# Editing a minibinder against Salmonella YaaI

The surface covered by this binder lies on the UPF0412 protein YaaI of Salmonella typhimurium. It combines strands and neighboring loops, with a patch of small hydrophobic side chains bordered by charged ones. The binder was a helical miniprotein of 84 residues.

Target sequence: NDHKILGVIAMPRNETNDLTLKIPVCRIVKRIQLTADHGDIELSGASVYFKTARSASQSLNVPSSIKEGQTTGWININSDNDNKRCVSKITFSGHTVNSSDMARLKVIGDD

Starting binder sequence: NPSPRERRVTRRVKRKLLRLLRRRLRREGRVTDRDFPRAYQEAIAALQREEQVFVDESLLDQALGVYALVQREAARRARRQGGQ

Here is the predicted structure of the unmutated complex.
Amino acid sequence: NDHKILGVIAMPRNETNDLTLKIPVCRIVKRIQLTADHGDIELSGASVYFKTARSASQSLNVPSSIKEGQTTGWININSDNDNKRCVSKITFSGHTVNSSDMARLKVIGDD
Amino acid sequence: NPSPRERRVTRRVKRKLLRLLRRRLRREGRVTDRDFPRAYQEAIAALQREEQVFVDESLLDQALGVYALVQREAARRARRQGGQ
């Protein structure tokens, strides 16, 4: 199995909703990829959160549309120049299109 | 891949999670795509105090199966109550 998978979330079909992928033991992740399965996904935004008390969310440059079966290019998670910050959760705003199923958003990480 | 011991723990925890999820969804009465992620995350959180819950695609697929069953049950009840 793919040991880089951070998680999978189900996207609502009828309305955009904020969805959270929690990472129970935070991880240093420098970039992510997103894969859509069981339907197309429209995204209006995504944010990454870090364990440190100083961290606000960081907005991620995600594509607005992911077709079923597609994987995005790598999306960078910026760390400070000399510091790597531990990712504790990632949120997504979006929904399923063109499917009677809730599409799955698979989140793949690289450290 | 997890070890044989980790797989045994995961199966037990998975069954408990799915039962918890089913109960929470039935209690809500109305079951929509908005409600599923919250109920699922709450069920995971309730169990993570005790054990590491491995959140993989298989778990999500099974949870969505539970959601579909509860949705069908709710739809049948509503049709019966609204029918002539």

All structures and binding outcomes here were computed, and none was measured.

Two binder helices made the starting interface. Helix 2 met the target around Ala10, Pro12, Arg13, Leu19 and Thr20, with binder Asp33 forming both a salt bridge and a backbone hydrogen bond to Arg13. Helix 4 covered target Val8, Ile9 and Ala10 and reached Met102, Arg104 and Lys106. Each design was built on the current lead, the best binder so far, and compared with it.

## Arginine 30 to glutamine

Binder Arg30 sat in a loop and made no lasting contact with the target. The glutamine variant was predicted to perform on par with the current lead and was not kept. Gln30 also stayed clear of the target, which probably explains why the lost charge mattered little.

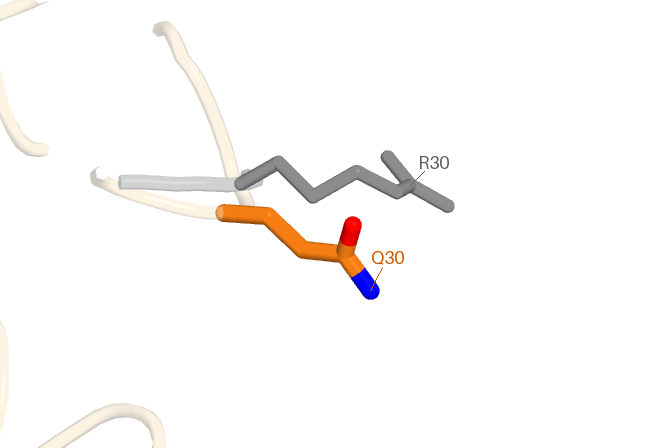
Arginine 30 to glutamine, with the old side chain gray and the new one orange; target residues, blue in close-ups, are too distant to appear here. Each close-up shows one of several predicted models, with close polar atoms joined by dashes; a bond that most other predictions lack is treated as absent in the text.

## Leucine 60 to arginine

Leu60, on binder helix 4, rested against target Val8, Ile9 and Ala10. Arginine was evaluated in its place, and the prediction was strongly unfavorable. No reliable bound arrangement emerged, so new contacts could not be assigned. A likely cause was the cost of burying a long, charged side chain against a nonpolar strand.

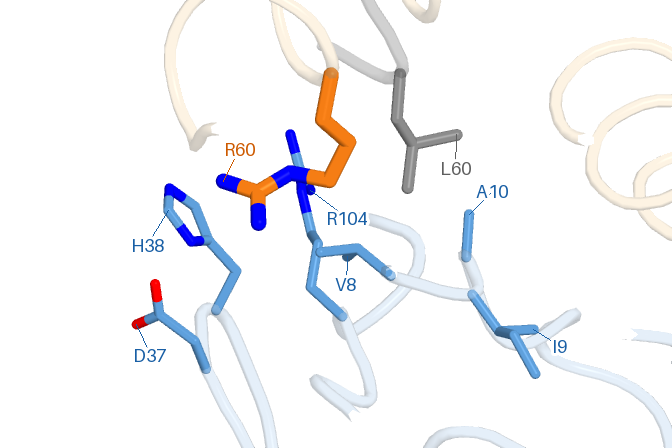
Leucine 60 to arginine, with target Val8, Ile9, Ala10 and nearby residues.

## Arginine 49 to glutamate

Arg49, on binder helix 3, had no steady partner on the target. Compared with the current lead, glutamate produced tighter predicted binding, and the edit was carried forward. Glu49 had no steady partner either, and binder Leu64 lost its contact with target Arg104. The contacts did not explain the gain, although a charge reversal can act at a distance.

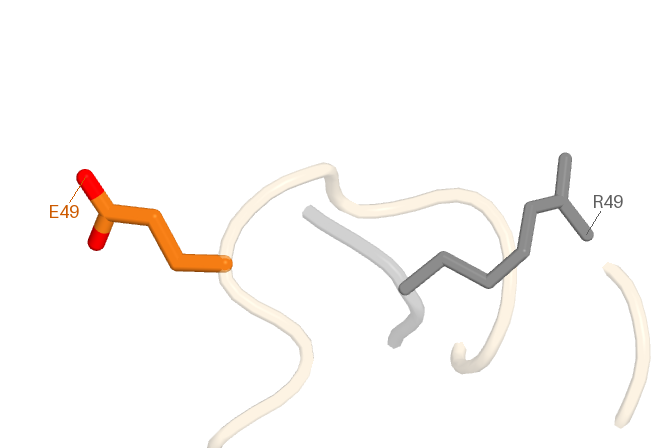
Arginine 49 to glutamate, with the old binder laid onto the new pose and no target residue near enough to draw.

## Glutamine 52 to tryptophan and serine 58 to glutamate

Neither Gln52 on binder helix 3 nor Ser58 on helix 4 touched the target consistently. The double variant was predicted to be a stronger binder and became the current lead. Trp52 lay against target Pro24, and binder Glu49 now reached target Val25, while Glu58 made no lasting contact. Aromatic rings stack well on proline, making tryptophan the likelier contributor, though this design alone could not separate the edits.

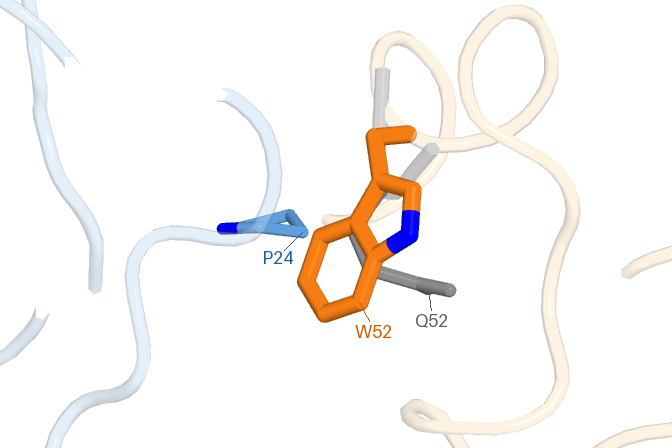
Glutamine 52 to tryptophan, with target Pro24.

## Aspartate 61 to tyrosine

Asp61, on binder helix 4, formed a salt bridge with target Arg104. With tyrosine there, the modelled interaction lost strength against the current lead. Tyr61 only grazed Arg104, and binder Leu64 lost contact with target Ala10. New contacts from binder Arg34 to target Pro12 and Thr16 apparently could not replace the charge pair.

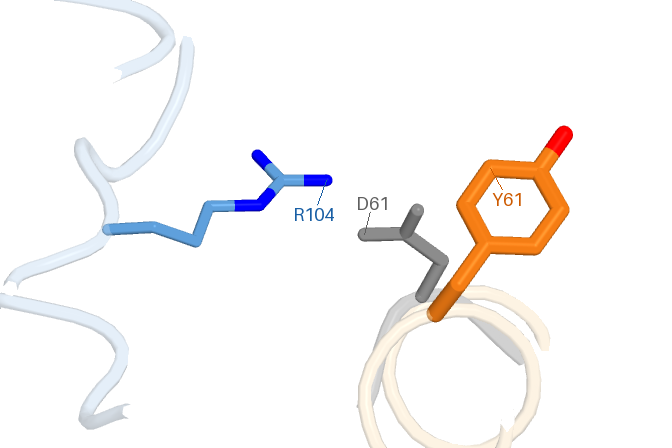
Aspartate 61 to tyrosine, with target Arg104.

## Tryptophan 52 to glutamine

Binder Trp52, which lay against target Pro24, was returned to glutamine while Glu58 stayed. This design was predicted to underperform the current lead. Gln52 merely brushed target Val25, and binder Glu49 lost its contact there, although binder Gln48 reached Pro24. By isolating position 52, the reversal supported a contribution from tryptophan to the earlier gain.

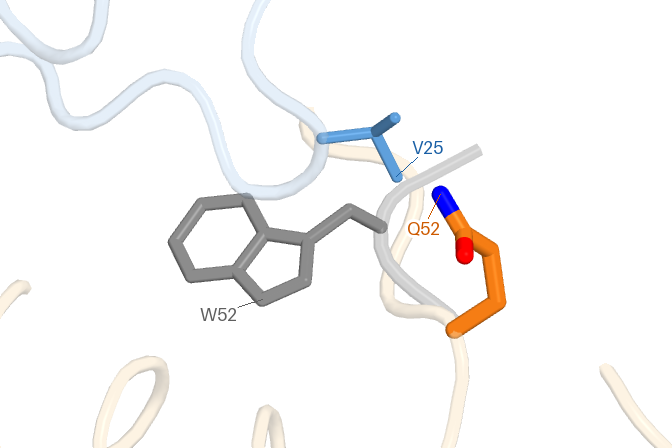
Tryptophan 52 to glutamine, with target Val25 and the old binder laid onto the new pose.

## Tryptophan 52 to glutamate

The same binder tryptophan beside target Pro24 was next exchanged for an acidic residue. The variant was predicted to perform worse than the current lead. Glu52 touched both Pro24 and Val25, but binder Phe36 and Leu64 lost target Ala10, and binder Glu49 lost Val25. A flexible, charged side chain was probably a poor substitute for a broad ring on this nonpolar loop.

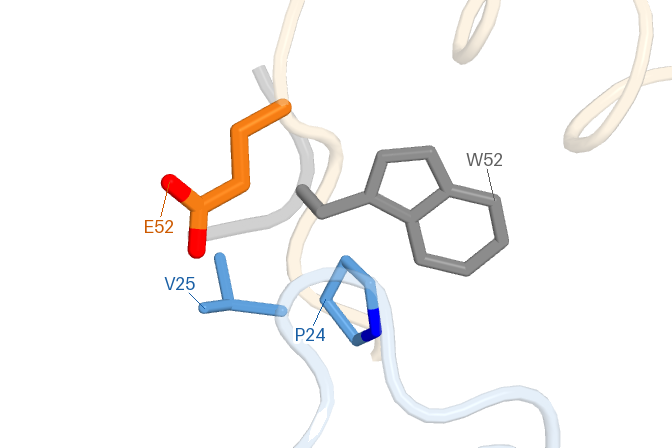
Tryptophan 52 to glutamate, with target Pro24 and Val25 and the old binder superimposed.

## Glutamate 57 to tyrosine and aspartate 61 to tryptophan

On binder helix 4, Glu57 paired with target Lys106 while lying near the like-charged target Asp37, and Asp61 paired with target Arg104. The two aromatic replacements were evaluated together, and the prediction was strongly unfavorable. The binder could not be placed with confidence. Removing two salt bridges while adding bulk plausibly disrupted the fit, but neither edit could be blamed alone.

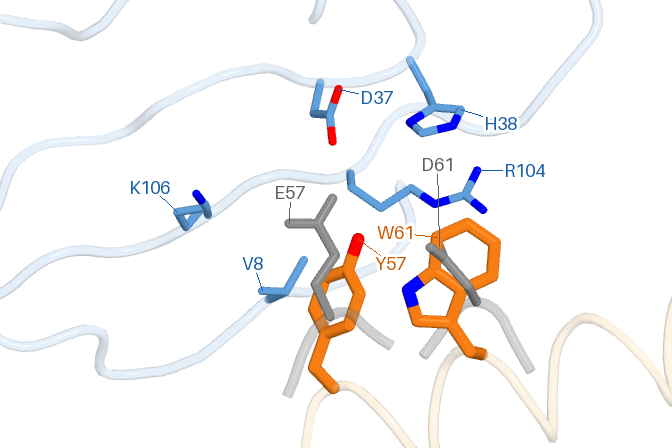
Glutamate 57 to tyrosine and aspartate 61 to tryptophan, with target Val8, Asp37, His38, Arg104 and Lys106.

## Threonine 32 to tyrosine

Thr32 lay in the binder loop before helix 2, without a regular target contact. Compared with the current lead, tyrosine produced looser predicted binding. Tyr32 found no steady partner, and binder Leu64 lost target Ala10. An indirect effect on the loop was possible, but the contacts offered no clear explanation.

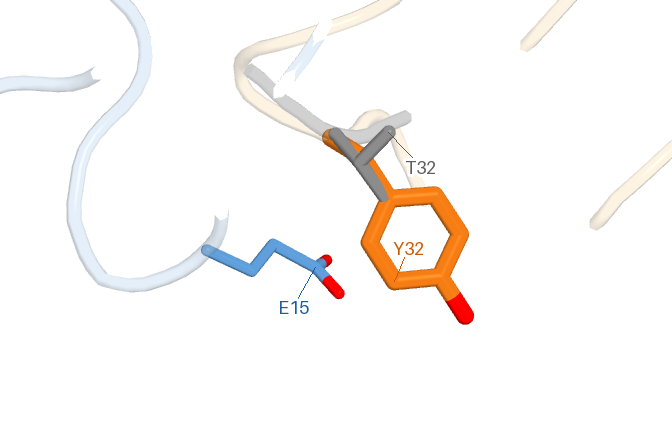
Threonine 32 to tyrosine, with target Glu15.

## Tyrosine 67 to methionine

Tyr67, on binder helix 4, leaned against target Met102. The methionine variant was predicted to be a stronger binder and became the current lead. Met67 made only glancing contact with Met102, while binder Pro37 gained target Pro12. The slimmer, more flexible side chain may have let helix 2 settle more closely.

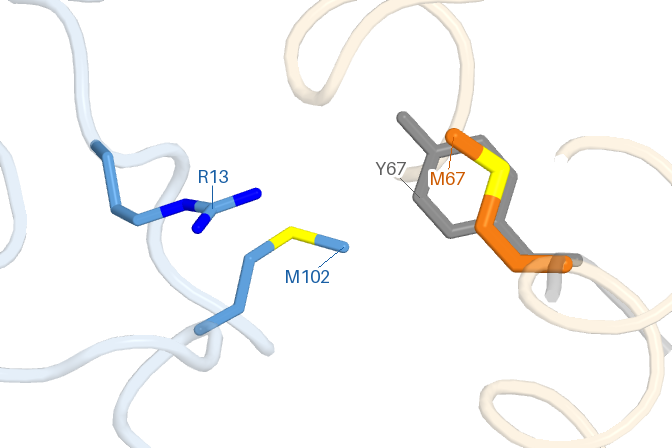
Tyrosine 67 to methionine, with target Arg13 and Met102.

## Glycine 65 to alanine and methionine 67 to tyrosine

On binder helix 4, Gly65 had no lasting target contact, and Met67 grazed target Met102. With both edited, the modelled interaction kept about the strength of the current lead, which stayed unchanged. Tyr67 again met Met102, Ala65 had no partner, and binder Pro37 lost target Pro12, while binder Arg34 gained a salt bridge to target Glu15. Alanine favors helices and may have offset the return of tyrosine, but it was not tested on the current lead alone.

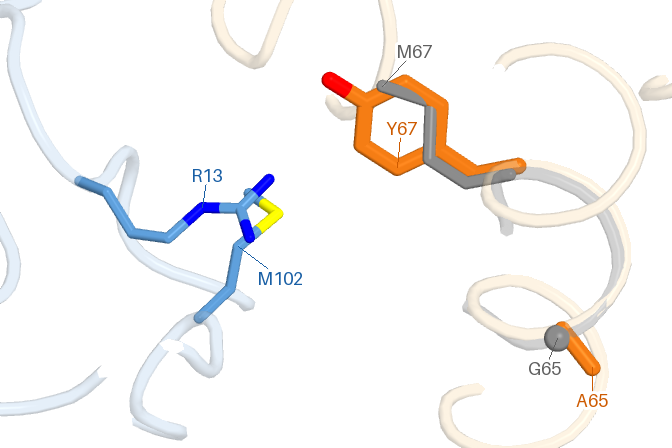
Glycine 65 to alanine and methionine 67 to tyrosine, with target Arg13 and Met102.

## Arginine 34 to tryptophan

Arg34, on binder helix 2, skimmed target Pro12, Asn14, Glu15 and Thr16. The tryptophan design was predicted to underperform the current lead by a wide margin. Trp34 lay against Thr16, and binder Pro37 lost Pro12. Arginine had paired with Glu15 in some models, including the starting one, so this polar loop probably suited a flexible positive side chain better than a bulky ring.

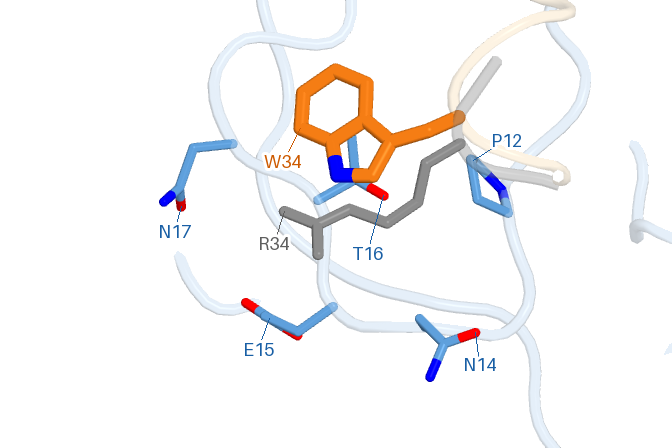
Arginine 34 to tryptophan, with target Pro12, Asn14, Glu15, Thr16 and Asn17.

## Arginine 30 to glutamate and glutamate 49 to tyrosine

Binder Arg30 remained clear of the target in its loop, while Glu49 on helix 3 touched target Val25. The double variant was predicted to perform on par with the current lead and was not adopted. Tyr49 preserved the Val25 contact, and Glu30 made none. A negative charge at position 49 therefore seemed dispensable, unless the two edits offset each other.

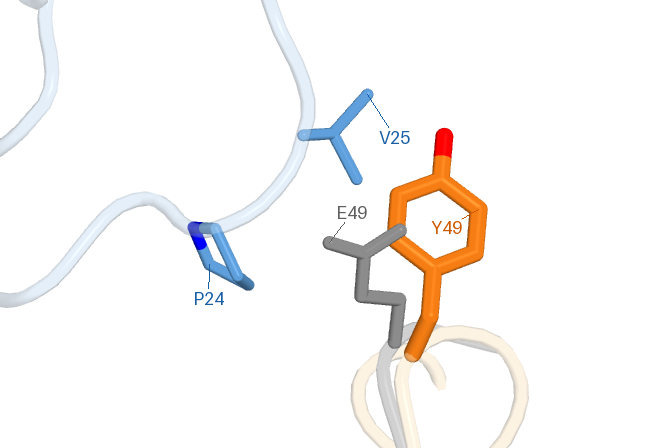
Glutamate 49 to tyrosine, with target Pro24 and Val25.

## Glutamate 57 to arginine

Binder Glu57 lay near both an attractive charge, target Lys106, and a repulsive one, target Asp37. Reversing its charge was evaluated, and the prediction was strongly unfavorable. Arg57 formed a salt bridge with Asp37 in place of the one to Lys106. Binder Leu60 lost target Ile9, and binder Gln41 moved its hydrogen bond from the backbone of target Thr20 to that of Lys22. Positive charge near target Lys106 and Arg104 probably cost more than the new pair returned.

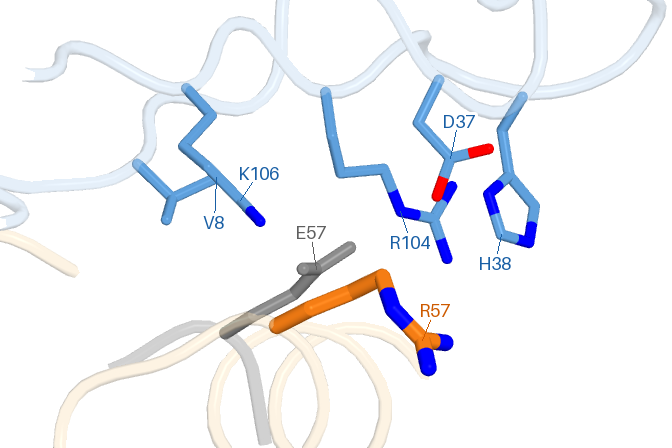
Glutamate 57 to arginine, with target Val8, Asp37, His38, Arg104 and Lys106.

## Leucine 60 to isoleucine and aspartate 61 to glutamine

Binder Leu60 covered target Val8, Ile9 and Ala10, and its neighbor Asp61 paired with target Arg104. With both replaced, the modelled interaction lost strength against the current lead. Ile60 covered the same residues, while Gln61 offered Arg104 a neutral hydrogen bond. The missing salt bridge was a plausible cause, although isoleucine, which branches close to the backbone, may also have fitted less well.

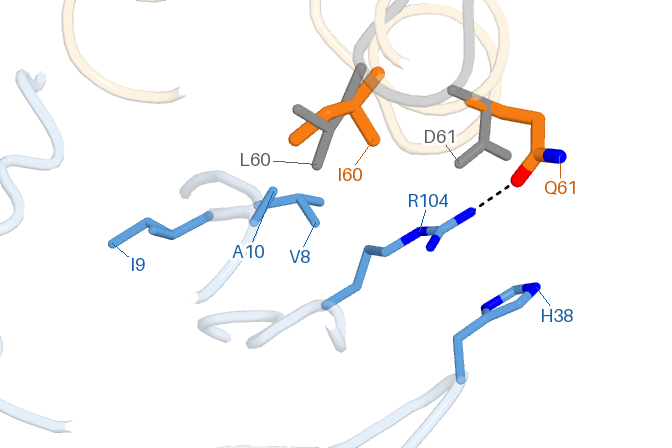
Leucine 60 to isoleucine and aspartate 61 to glutamine, with target Val8, Ile9, Ala10, His38 and Arg104.

## Tryptophan 52 to tyrosine

Binder Trp52, the partner of target Pro24, was replaced with a smaller aromatic residue. The variant was predicted to be a weaker binder than the current lead. Tyr52 reached both Pro24 and Val25, but binder Glu49 lost Val25, and binder Gln41 exchanged its bond to the backbone of target Thr20 for another to that residue. The broader tryptophan ring apparently supplied a fit that aromatic character alone did not.

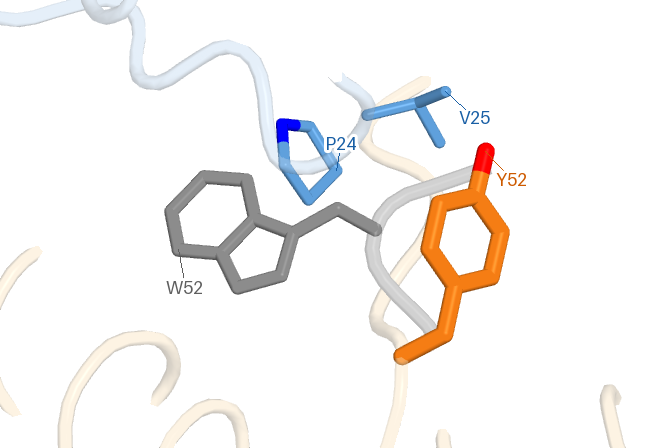
Tryptophan 52 to tyrosine, with target Pro24 and Val25 and the old binder superimposed.

## Proline 37 to glutamine

Pro37, on binder helix 2, nestled against target Pro12 and Leu19. The glutamine design was predicted to perform like the current lead and was not kept. Gln37 retained Leu19 and formed a hydrogen bond to the backbone of target Ala10, but no longer met Pro12, and binder Phe36 lost Ala10. New polar contacts may have roughly balanced the lost packing.

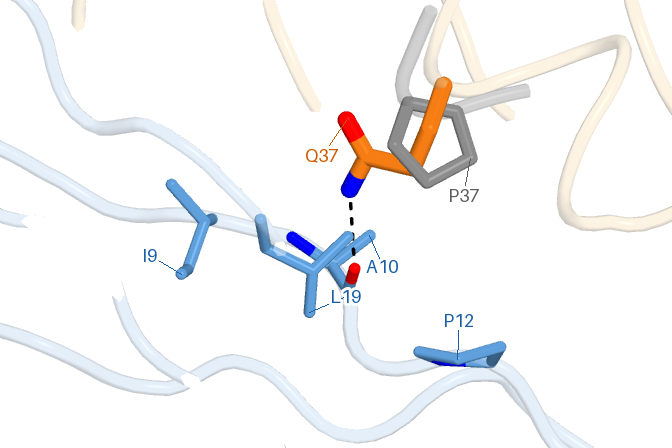
Proline 37 to glutamine, with target Ile9, Ala10, Pro12 and Leu19.

## The final design and what the target favors

The best design carried four edits: arginine 49 to glutamate, glutamine 52 to tryptophan, serine 58 to glutamate and tyrosine 67 to methionine. Its predicted binding was far better than that of the starting binder, and its interface was modelled with confidence.

Final binder sequence: NPSPRERRVTRRVKRKLLRLLRRRLRREGRVTDRDFPRAYQEAIAALQEEEWVFVDEELLDQALGVMALVQREAARRARRQGGQ

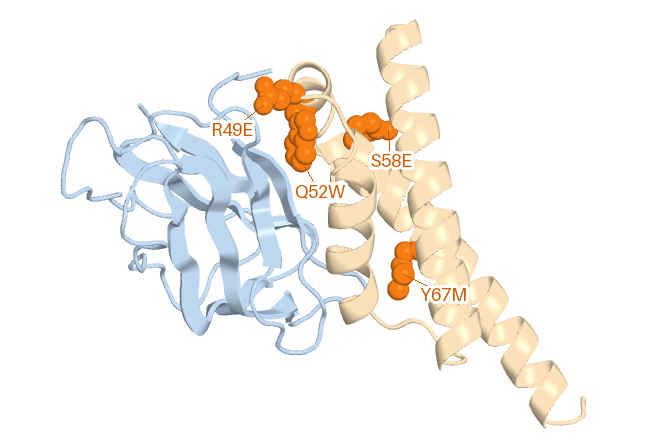
The final complex, with the target pale blue, the binder pale orange and the side chains that differ from the start as orange spheres.

The predictions favored a hydrophobic center bordered by matched charges. Binder Leu60, Leu64 and Phe36 covered the target strand from Val8 to Ala10. Around them, the acidic binder residues Asp33, Glu57 and Asp61 paired with target Arg13, Lys106 and Arg104, respectively, while binder Gln41 bonded to the backbone of target Thr20. Binder positions 33, 36, 41 and 64 were never edited, so their importance rested on modelled contacts alone.

At the edges, the predictions favored tryptophan at binder position 52 against target Pro24, methionine over tyrosine at 67, arginine over tryptophan at 34, and glutamate over arginine at 49. Positions 30 and 37 tolerated glutamine, and the value of Glu58 remained unresolved. They disfavored positive charge at 57 or 60, loss of the acid at 61, and tyrosine at 32. Added bulk was predicted to help where it reached a nonpolar patch of the target, and to hurt where it displaced a well-matched charge.